The target is a phosphoesterase from Aneurinibacillus.

Target sequence: MKVIVVSDTHGSVEHLPGILERHSHAAAFHCGDFCYPREQAPEFTYVRGNCDSDMDAPEEKVTELGALRIFQTHGHTYGVKQSAMRLRYRAMEEQANLVLFGHTHEITAIQEDGILYVNPGSLLLPRSYFLPTYALLTIEERGGGVQVEVSFRSPEGKKQPKLERTFILPSAVRN

Starting minibinder sequence: QTPVEIAKEMISELAELSKKYGLTDAQKKKFIRDFVKKNGKPAPKAMAKAREGLNEDENEAWNFIIDVQY

Here is the predicted structure of the unmutated complex.
Amino acid sequence: MKVIVVSDTHGSVEHLPGILERHSHAAAFHCGDFCYPREQAPEFTYVRGNCDSDMDAPEEKVTELGALRIFQTHGHTYGVKQSAMRLRYRAMEEQANLVLFGHTHEITAIQEDGILYVNPGSLLLPRSYFLPTYALLTIEERGGGVQVEVSFRSPEGKKQPKLERTFILPSAVRN
Amino acid sequence: QTPVEIAKEMISELAELSKKYGLTDAQKKKFIRDFVKKNGKPAPKAMAKAREGLNEDENEAWNFIIDVQY
């Protein structure tokens, strides 16, 4: 199973059709600061960022996808530019095993206490020492857990092998 | 003045003032607020284009502006 993650596109939609076509059948998530009418890319599950005026987009969302319980937020409401602490407590409260976020314009793939945190960076405004990126997650369920490969890609889909990471997560807790 | 020229002016002035006077983060934020109040927030595509050809000090200013405004 594959998952597309984009964020902080700030009104740019030009790369989204190519990304969606390249990774057909993938679930698609946008972590906010999209700044365009969502009908221009309706395939994405959206959350609202700090620069978005679309008040119908939720500030955060939980999506269950196989063995994943995905907590999706832009991150600005949790102060992610200052500290990951509030985001981590919120993810634990939701019993998420995967967190998708944005706001910092920096790629991130780290695991803490069984929870994987992924920030795809920005397709338009990456931090100075990073290229424009999106993330592709490749997910395989493995007896009692789930394997997630995180691949950061150029807008044209070019792999960044030095940035690839593989994680093993516990399966989501059900209530 | 084009949107890209406005973006470049914001970046250049912040970089020059920061280097010359050693601005604190609070002083940089004040510059950005005052600039945006006077000139408007630069369009994201103008900021992306204005990034081309920046030196190290200007890249640092660009990153700071993105952090504060975007």

None of these binders has been made or assayed, so every structure and every effect on binding is a prediction.

The first round applies R51V+Y70K to the starting design. Binder R51, in helix 3, hydrogen-bonds to the backbone of target P126 and R127, while Y70, at the binder's C-terminus, rests against target H10 and L125. Predicted affinity falls steeply, and both mutations are discarded. No reliable bound arrangement emerges. Losing the arginine's hydrogen bonds or replacing an aromatic ring with a charged chain could each be responsible.

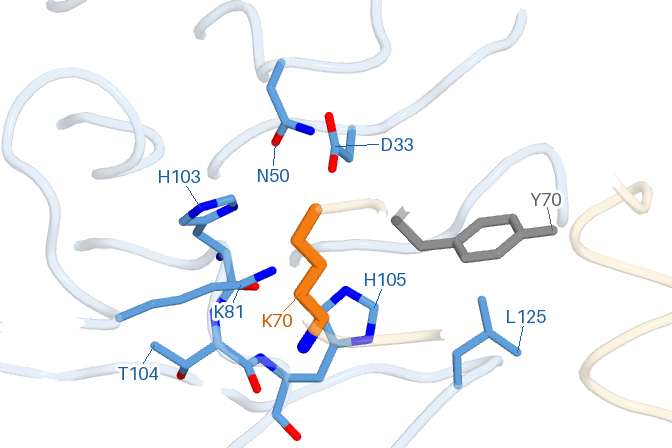
Y70K overlaid on the earlier design's pose near target H103, H105 and L125, with the old side chain gray, the new one orange and target residues blue. These views use one predicted model apiece and draw its polar contacts as dashes; the discussion ignores those that don't recur across predictions.

Round two makes Y70F alone, removing the hydroxyl from the ring that meets target H10 and L125. The variant ranks higher and becomes the current lead. F70 keeps both contacts and its backbone gains a hydrogen bond to target N50, although binder N59 loses one to target S128. This partly nonpolar patch seems to suit the ring without needing its polar tip.

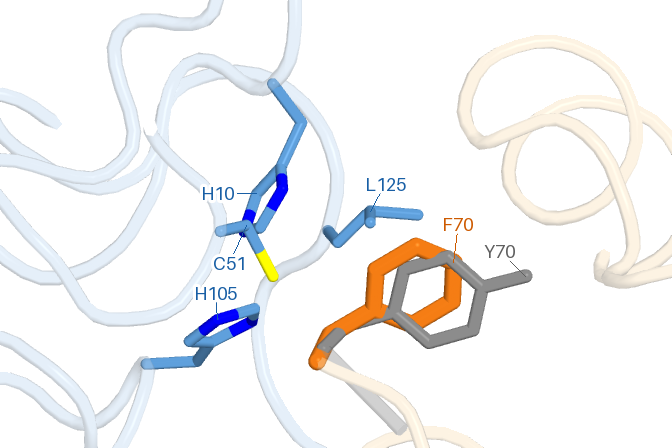
Y70F beside target H10, C51, H105 and L125.

In round three, R51M replaces the arginine bonded to the backbone of target P126 and R127. Predicted affinity is essentially unchanged, so the current lead stays. M51 only grazes target P126, while binder N59 recovers its bond to target S128 and also meets Y129. The arginine's hydrogen bonds appear dispensable, perhaps because these neighboring contacts compensate.

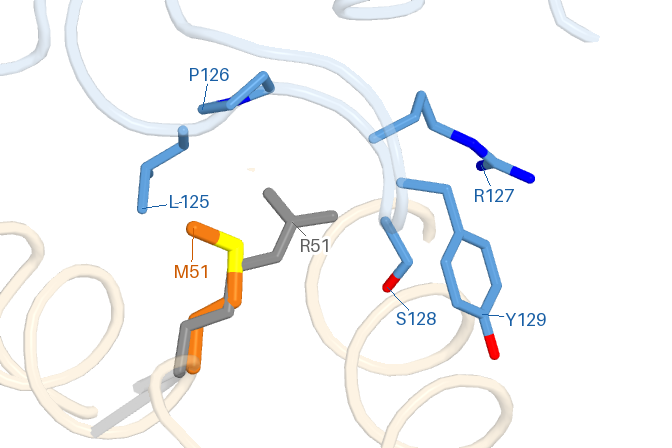
R51M along the target loop from L125 to Y129.

R51V+N63M follows in round four. It removes the same arginine together with an asparagine in binder helix 4 that touches target R127 and hydrogen-bonds to S128. Predicted affinity rises, and the pair is carried forward. V51 and M63 both contact target F130, as binder N59 and W62 now do, and the M63 backbone bonds to target R127. Binder I66 also reaches that arginine, while F70 loses its bond to target N50. A hydrophobic cluster around target F130 plausibly explains the gain, though neither mutation can be credited alone.

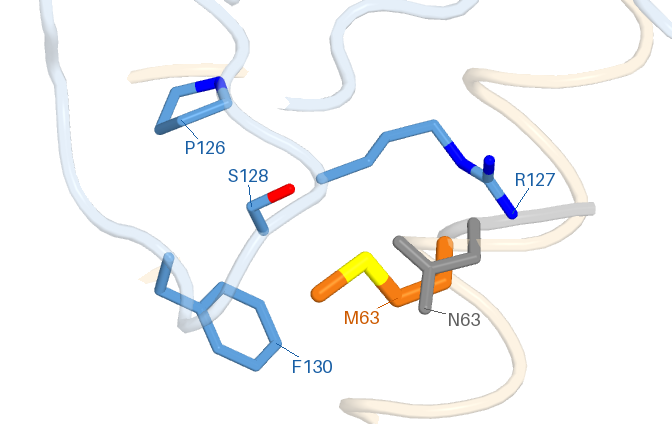
N63M with target P126, R127, S128 and F130.

Round five introduces D67K+F70E. Binder D67, in helix 4, forms a salt bridge with target R127 and a backbone hydrogen bond to target K81, and F70 lies against target H10 and L125. The design ranks far below the current lead and is dropped. Its placement on the target is uncertain. Lysine would bring positive charge between two basic target residues, and glutamate would replace a ring with a charge beside a leucine, so either could be costly.

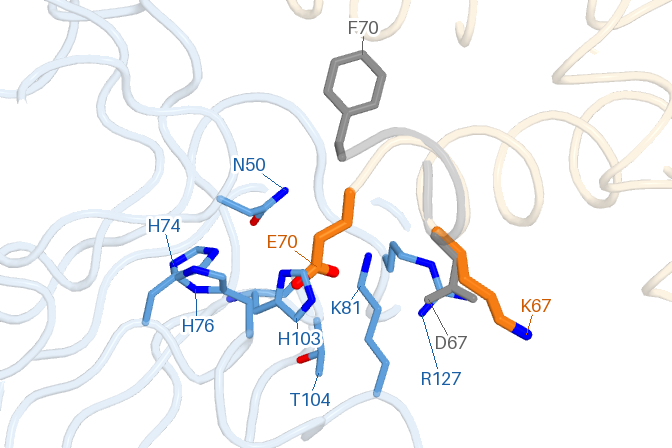
D67K+F70E overlaid on the earlier design's pose near target N50, K81, H103 and R127.

Round six, V51R+D67H, exchanges the valine touching target F130 and the aspartate paired with target R127. Predicted affinity falls, and the current lead is kept. R51 bonds to the backbone of target P126 and touches F130, but binder N59 and W62 lose that ring. H67 contacts target K81 and R127 and retains the backbone bond, without a salt bridge. The lost charge pair and the disturbed cluster are both plausible causes.

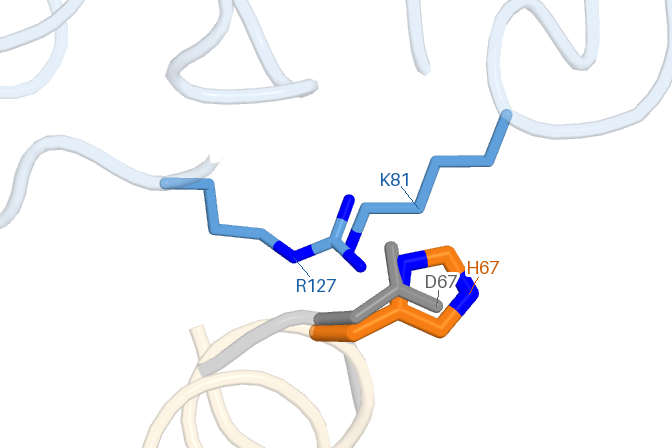
D67H between target K81 and R127.

The seventh round is K45A+D67Y. Binder K45, in helix 3, lies against target S12 and L124, and D67 supplies the bridge to target R127. The variant ranks much lower and is set aside. It has no dependable bound structure to inspect. Tyrosine is bulky and cannot replace the aspartate's charge, but shortening the lysine may also matter.

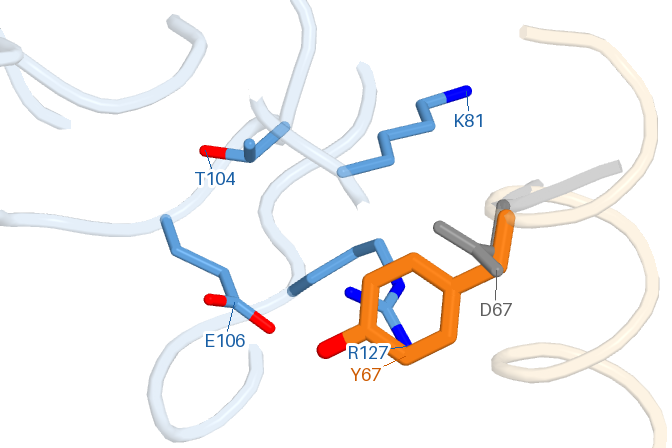
D67Y overlaid on the earlier design's pose near target K81, T104, E106 and R127.

Q69L+F70W, in round eight, alters a glutamine that only brushes target C51 and enlarges the ring against target H10 and L125. The ranking hardly moves, and neither mutation is retained. L69 remains peripheral, W70 keeps the same partners, and binder D67 adds a salt bridge to target K81. The site apparently accommodates a larger aromatic, with no evident benefit.

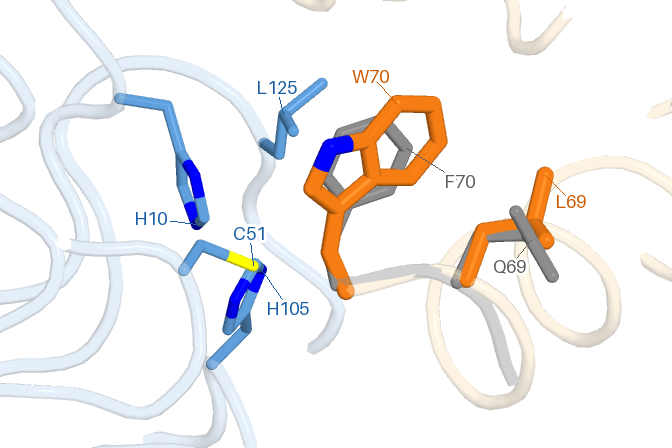
Q69L+F70W near target H10, C51, H105 and L125.

Round nine shortens two side chains with V51A+I66V. Binder V51 touches target F130, and I66, in helix 4, sits against target H105, L125 and R127. Predicted affinity holds level, leaving the current lead in place. A51 makes no lasting contact, V66 preserves the isoleucine's partners, and binder D67 again bridges to target K81. Position 51 thus seems to contribute little directly, and a smaller branched residue appears sufficient at 66.

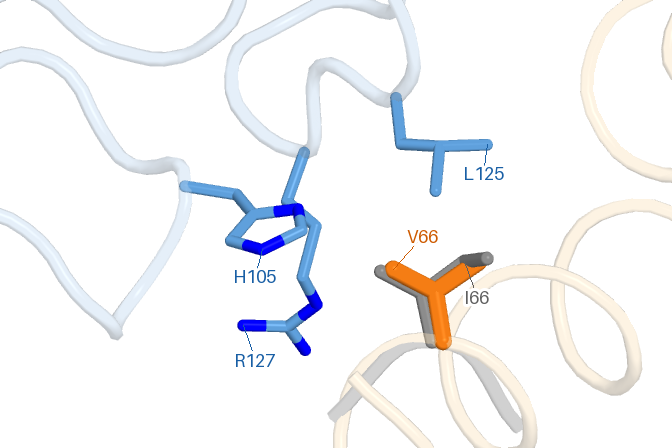
I66V against target H105, L125 and R127.

In round ten, N59L+M63S changes two helix 4 residues that contact target F130, with M63 also meeting target R127. This design ranks higher and takes over as the current lead. L59 lies against target F130, from which binder V51 draws away. S63 hydrogen-bonds to target R127 through both backbone and side chain, and binder D67 forms salt bridges with target K81 as well as R127. The pair probably matches each partner better, offering leucine to the aromatic ring and a hydroxyl to the arginine, although their shares cannot be separated.

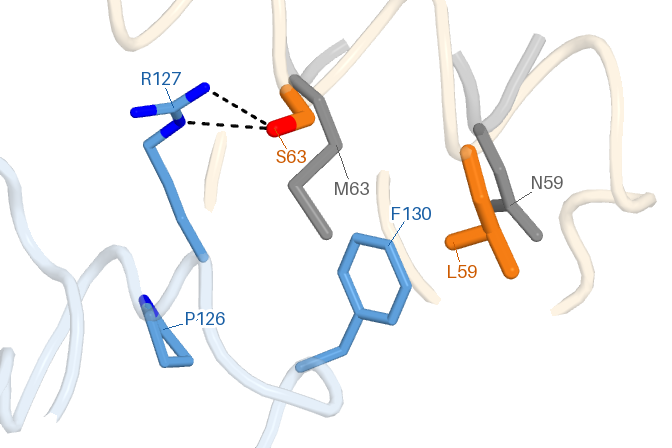
N59L+M63S with target P126, R127 and F130.

Round eleven makes the single mutation D67N, converting the carboxylate that bridges target K81 and R127 to an amide. Predicted affinity drops sharply, and the aspartate is kept. The complex can no longer be modelled with confidence. Since asparagine is nearly the same size and shape, the result points to the negative charge as the important property.

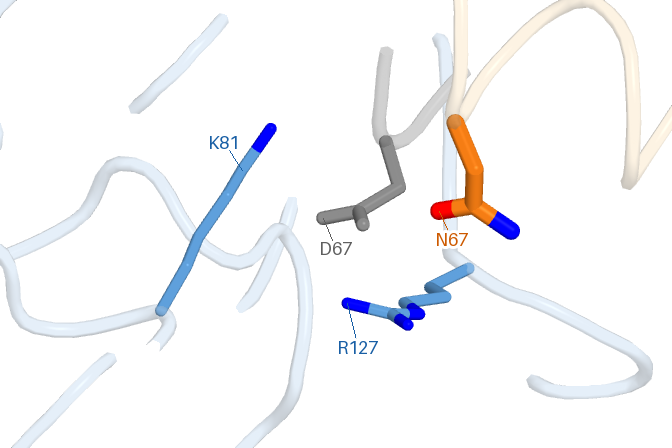
D67N beside target K81 and R127.

A48T+D67E comes in round twelve. Binder A48, in helix 3, fits against target L124, while D67 pairs with target K81 and R127. The variant ranks far lower and is not adopted. No trustworthy binding geometry is found, even though the charge is preserved. Glutamate may be too long for these salt bridges, or threonine may crowd target L124.

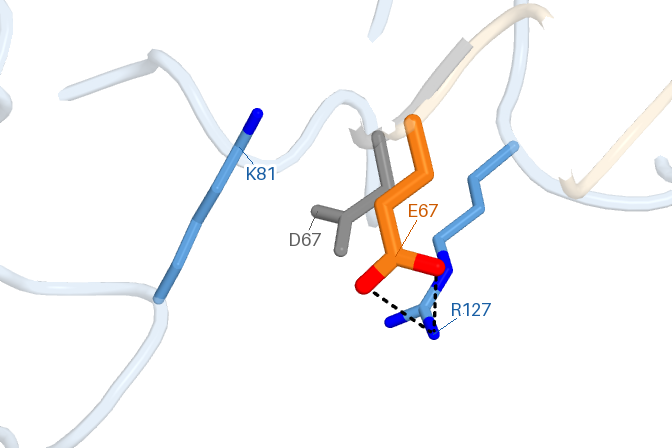
D67E beside target K81 and R127.

Round thirteen combines L59S+I66M, replacing the leucine on target F130 and the isoleucine against target H105, L125 and R127. There is a large fall in predicted affinity, so the current lead stands. The binder has no well-defined position on the target. Serine offers the aromatic ring little nonpolar surface, and the longer, unbranched methionine may fit poorly where isoleucine and valine both sit.

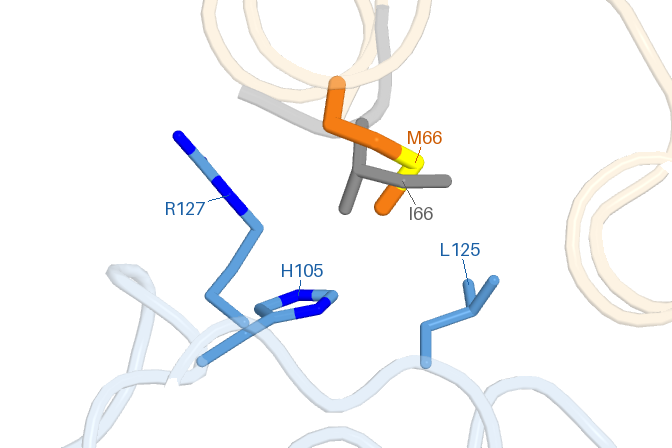
I66M near target H105, L125 and R127.

With A48V+S63L, round fourteen enlarges the alanine against target L124 and the serine bonded to target R127. The design ranks much lower, and both mutations are left behind. Its binding mode is unresolved. Leucine removes the hydroxyl, but methionine was accommodated at 63 earlier, so size and hydrophobicity alone are unlikely explanations. Leucine's branching or crowding by V48 may be responsible.

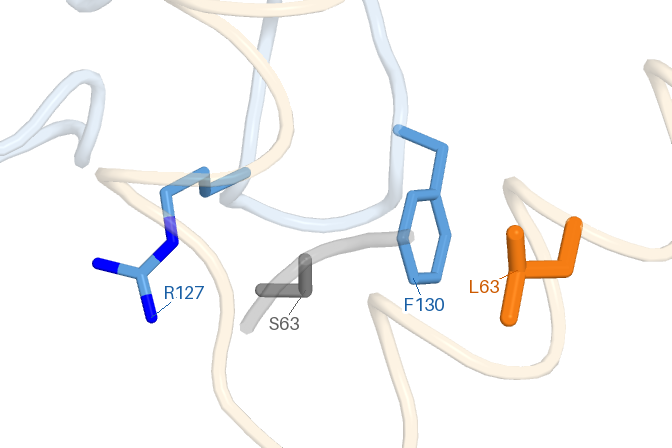
S63L overlaid on the earlier design's pose near target R127 and F130.

Round fifteen makes V51D+W62Q. Binder V51 now only skims target F130, whereas W62, in helix 4, spans target L125, P126 and F130. Predicted affinity falls a long way, and the pair is rejected. Neither new residue holds a steady contact, although binder K45 and M47 pick up target L124 and L125, respectively. Losing the broad indole surface is the likelier cause, but an acid beside this hydrophobic patch could add to the penalty.

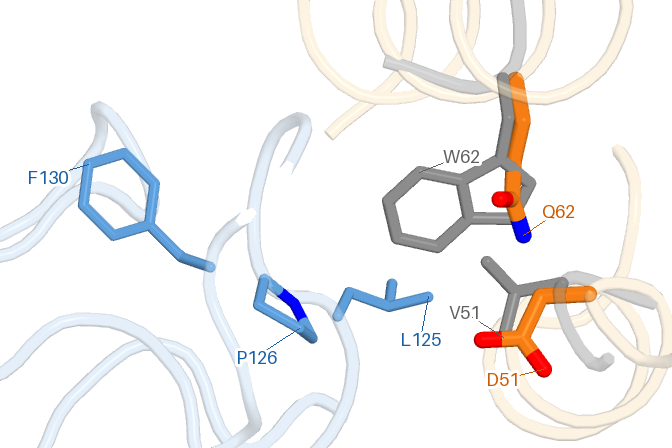
V51D+W62Q near target L125, P126 and F130.

In round sixteen, P44S replaces the helix 3 proline that rests on target H10. The variant ranks lower, and the proline stays. S44 makes only glancing contact with target H10, L124 and L125. The proline ring probably provides a firmer nonpolar surface and may also stiffen this part of the helix.

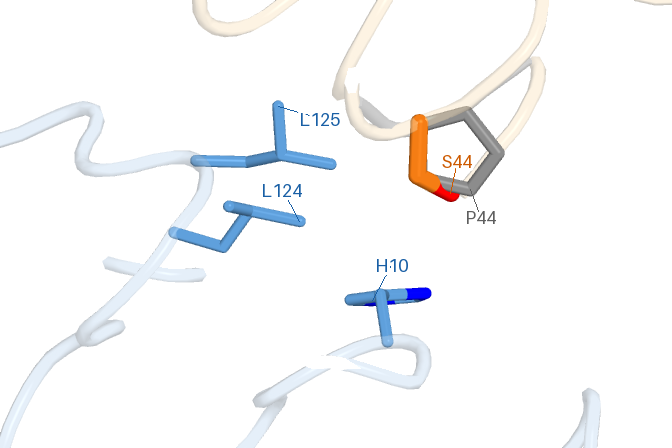
P44S near target H10, L124 and L125.

The best design overall is the one from round ten, which carries R51V+N59L+N63S+Y70F relative to the start. It ranks far higher than the starting design, and its interface is predicted with confidence.

Final sequence: QTPVEIAKEMISELAELSKKYGLTDAQKKKFIRDFVKKNGKPAPKAMAKAVEGLNEDELEAWSFIIDVQF

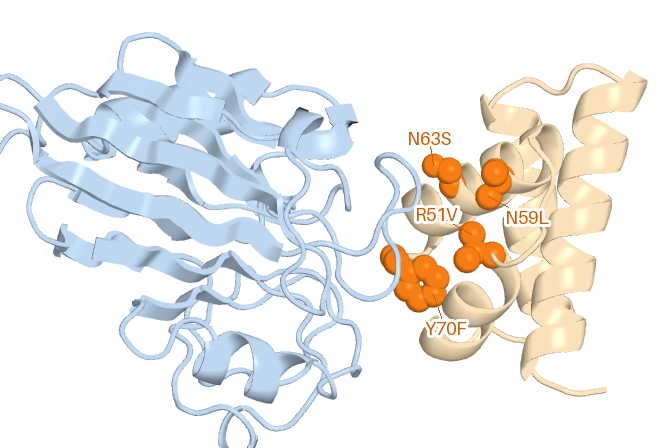
The whole final complex, with the target pale blue, the binder pale orange and side chains that differ from the start as orange spheres.

The predictions favor a binder that covers the target's L124 to F130 loop with nonpolar side chains and meets its basic residues with polar ones. The clearest preference is for aspartate at binder position 67, between target K81 and R127, supported by serine at 63. On the nonpolar side, they favor leucine at 59 against target F130, tryptophan at 62 across target L125, P126 and F130, isoleucine or valine at 66, and an aromatic at 70, where phenylalanine ranks above tyrosine and tryptophan appears comparable to phenylalanine. In helix 3, they favor keeping P44 against target H10, K45 against target S12 and a small A48 against target L124, while positions 51 and 69 have more latitude.

The predictions argue most directly against neutralizing D67 or replacing P44 with serine. Other substitutions at 67, charge at 70, polar residues in place of L59 or W62, leucine at 63, methionine at 66, alanine at 45 and added bulk at 48 also look unfavorable, though each was seen only alongside another mutation.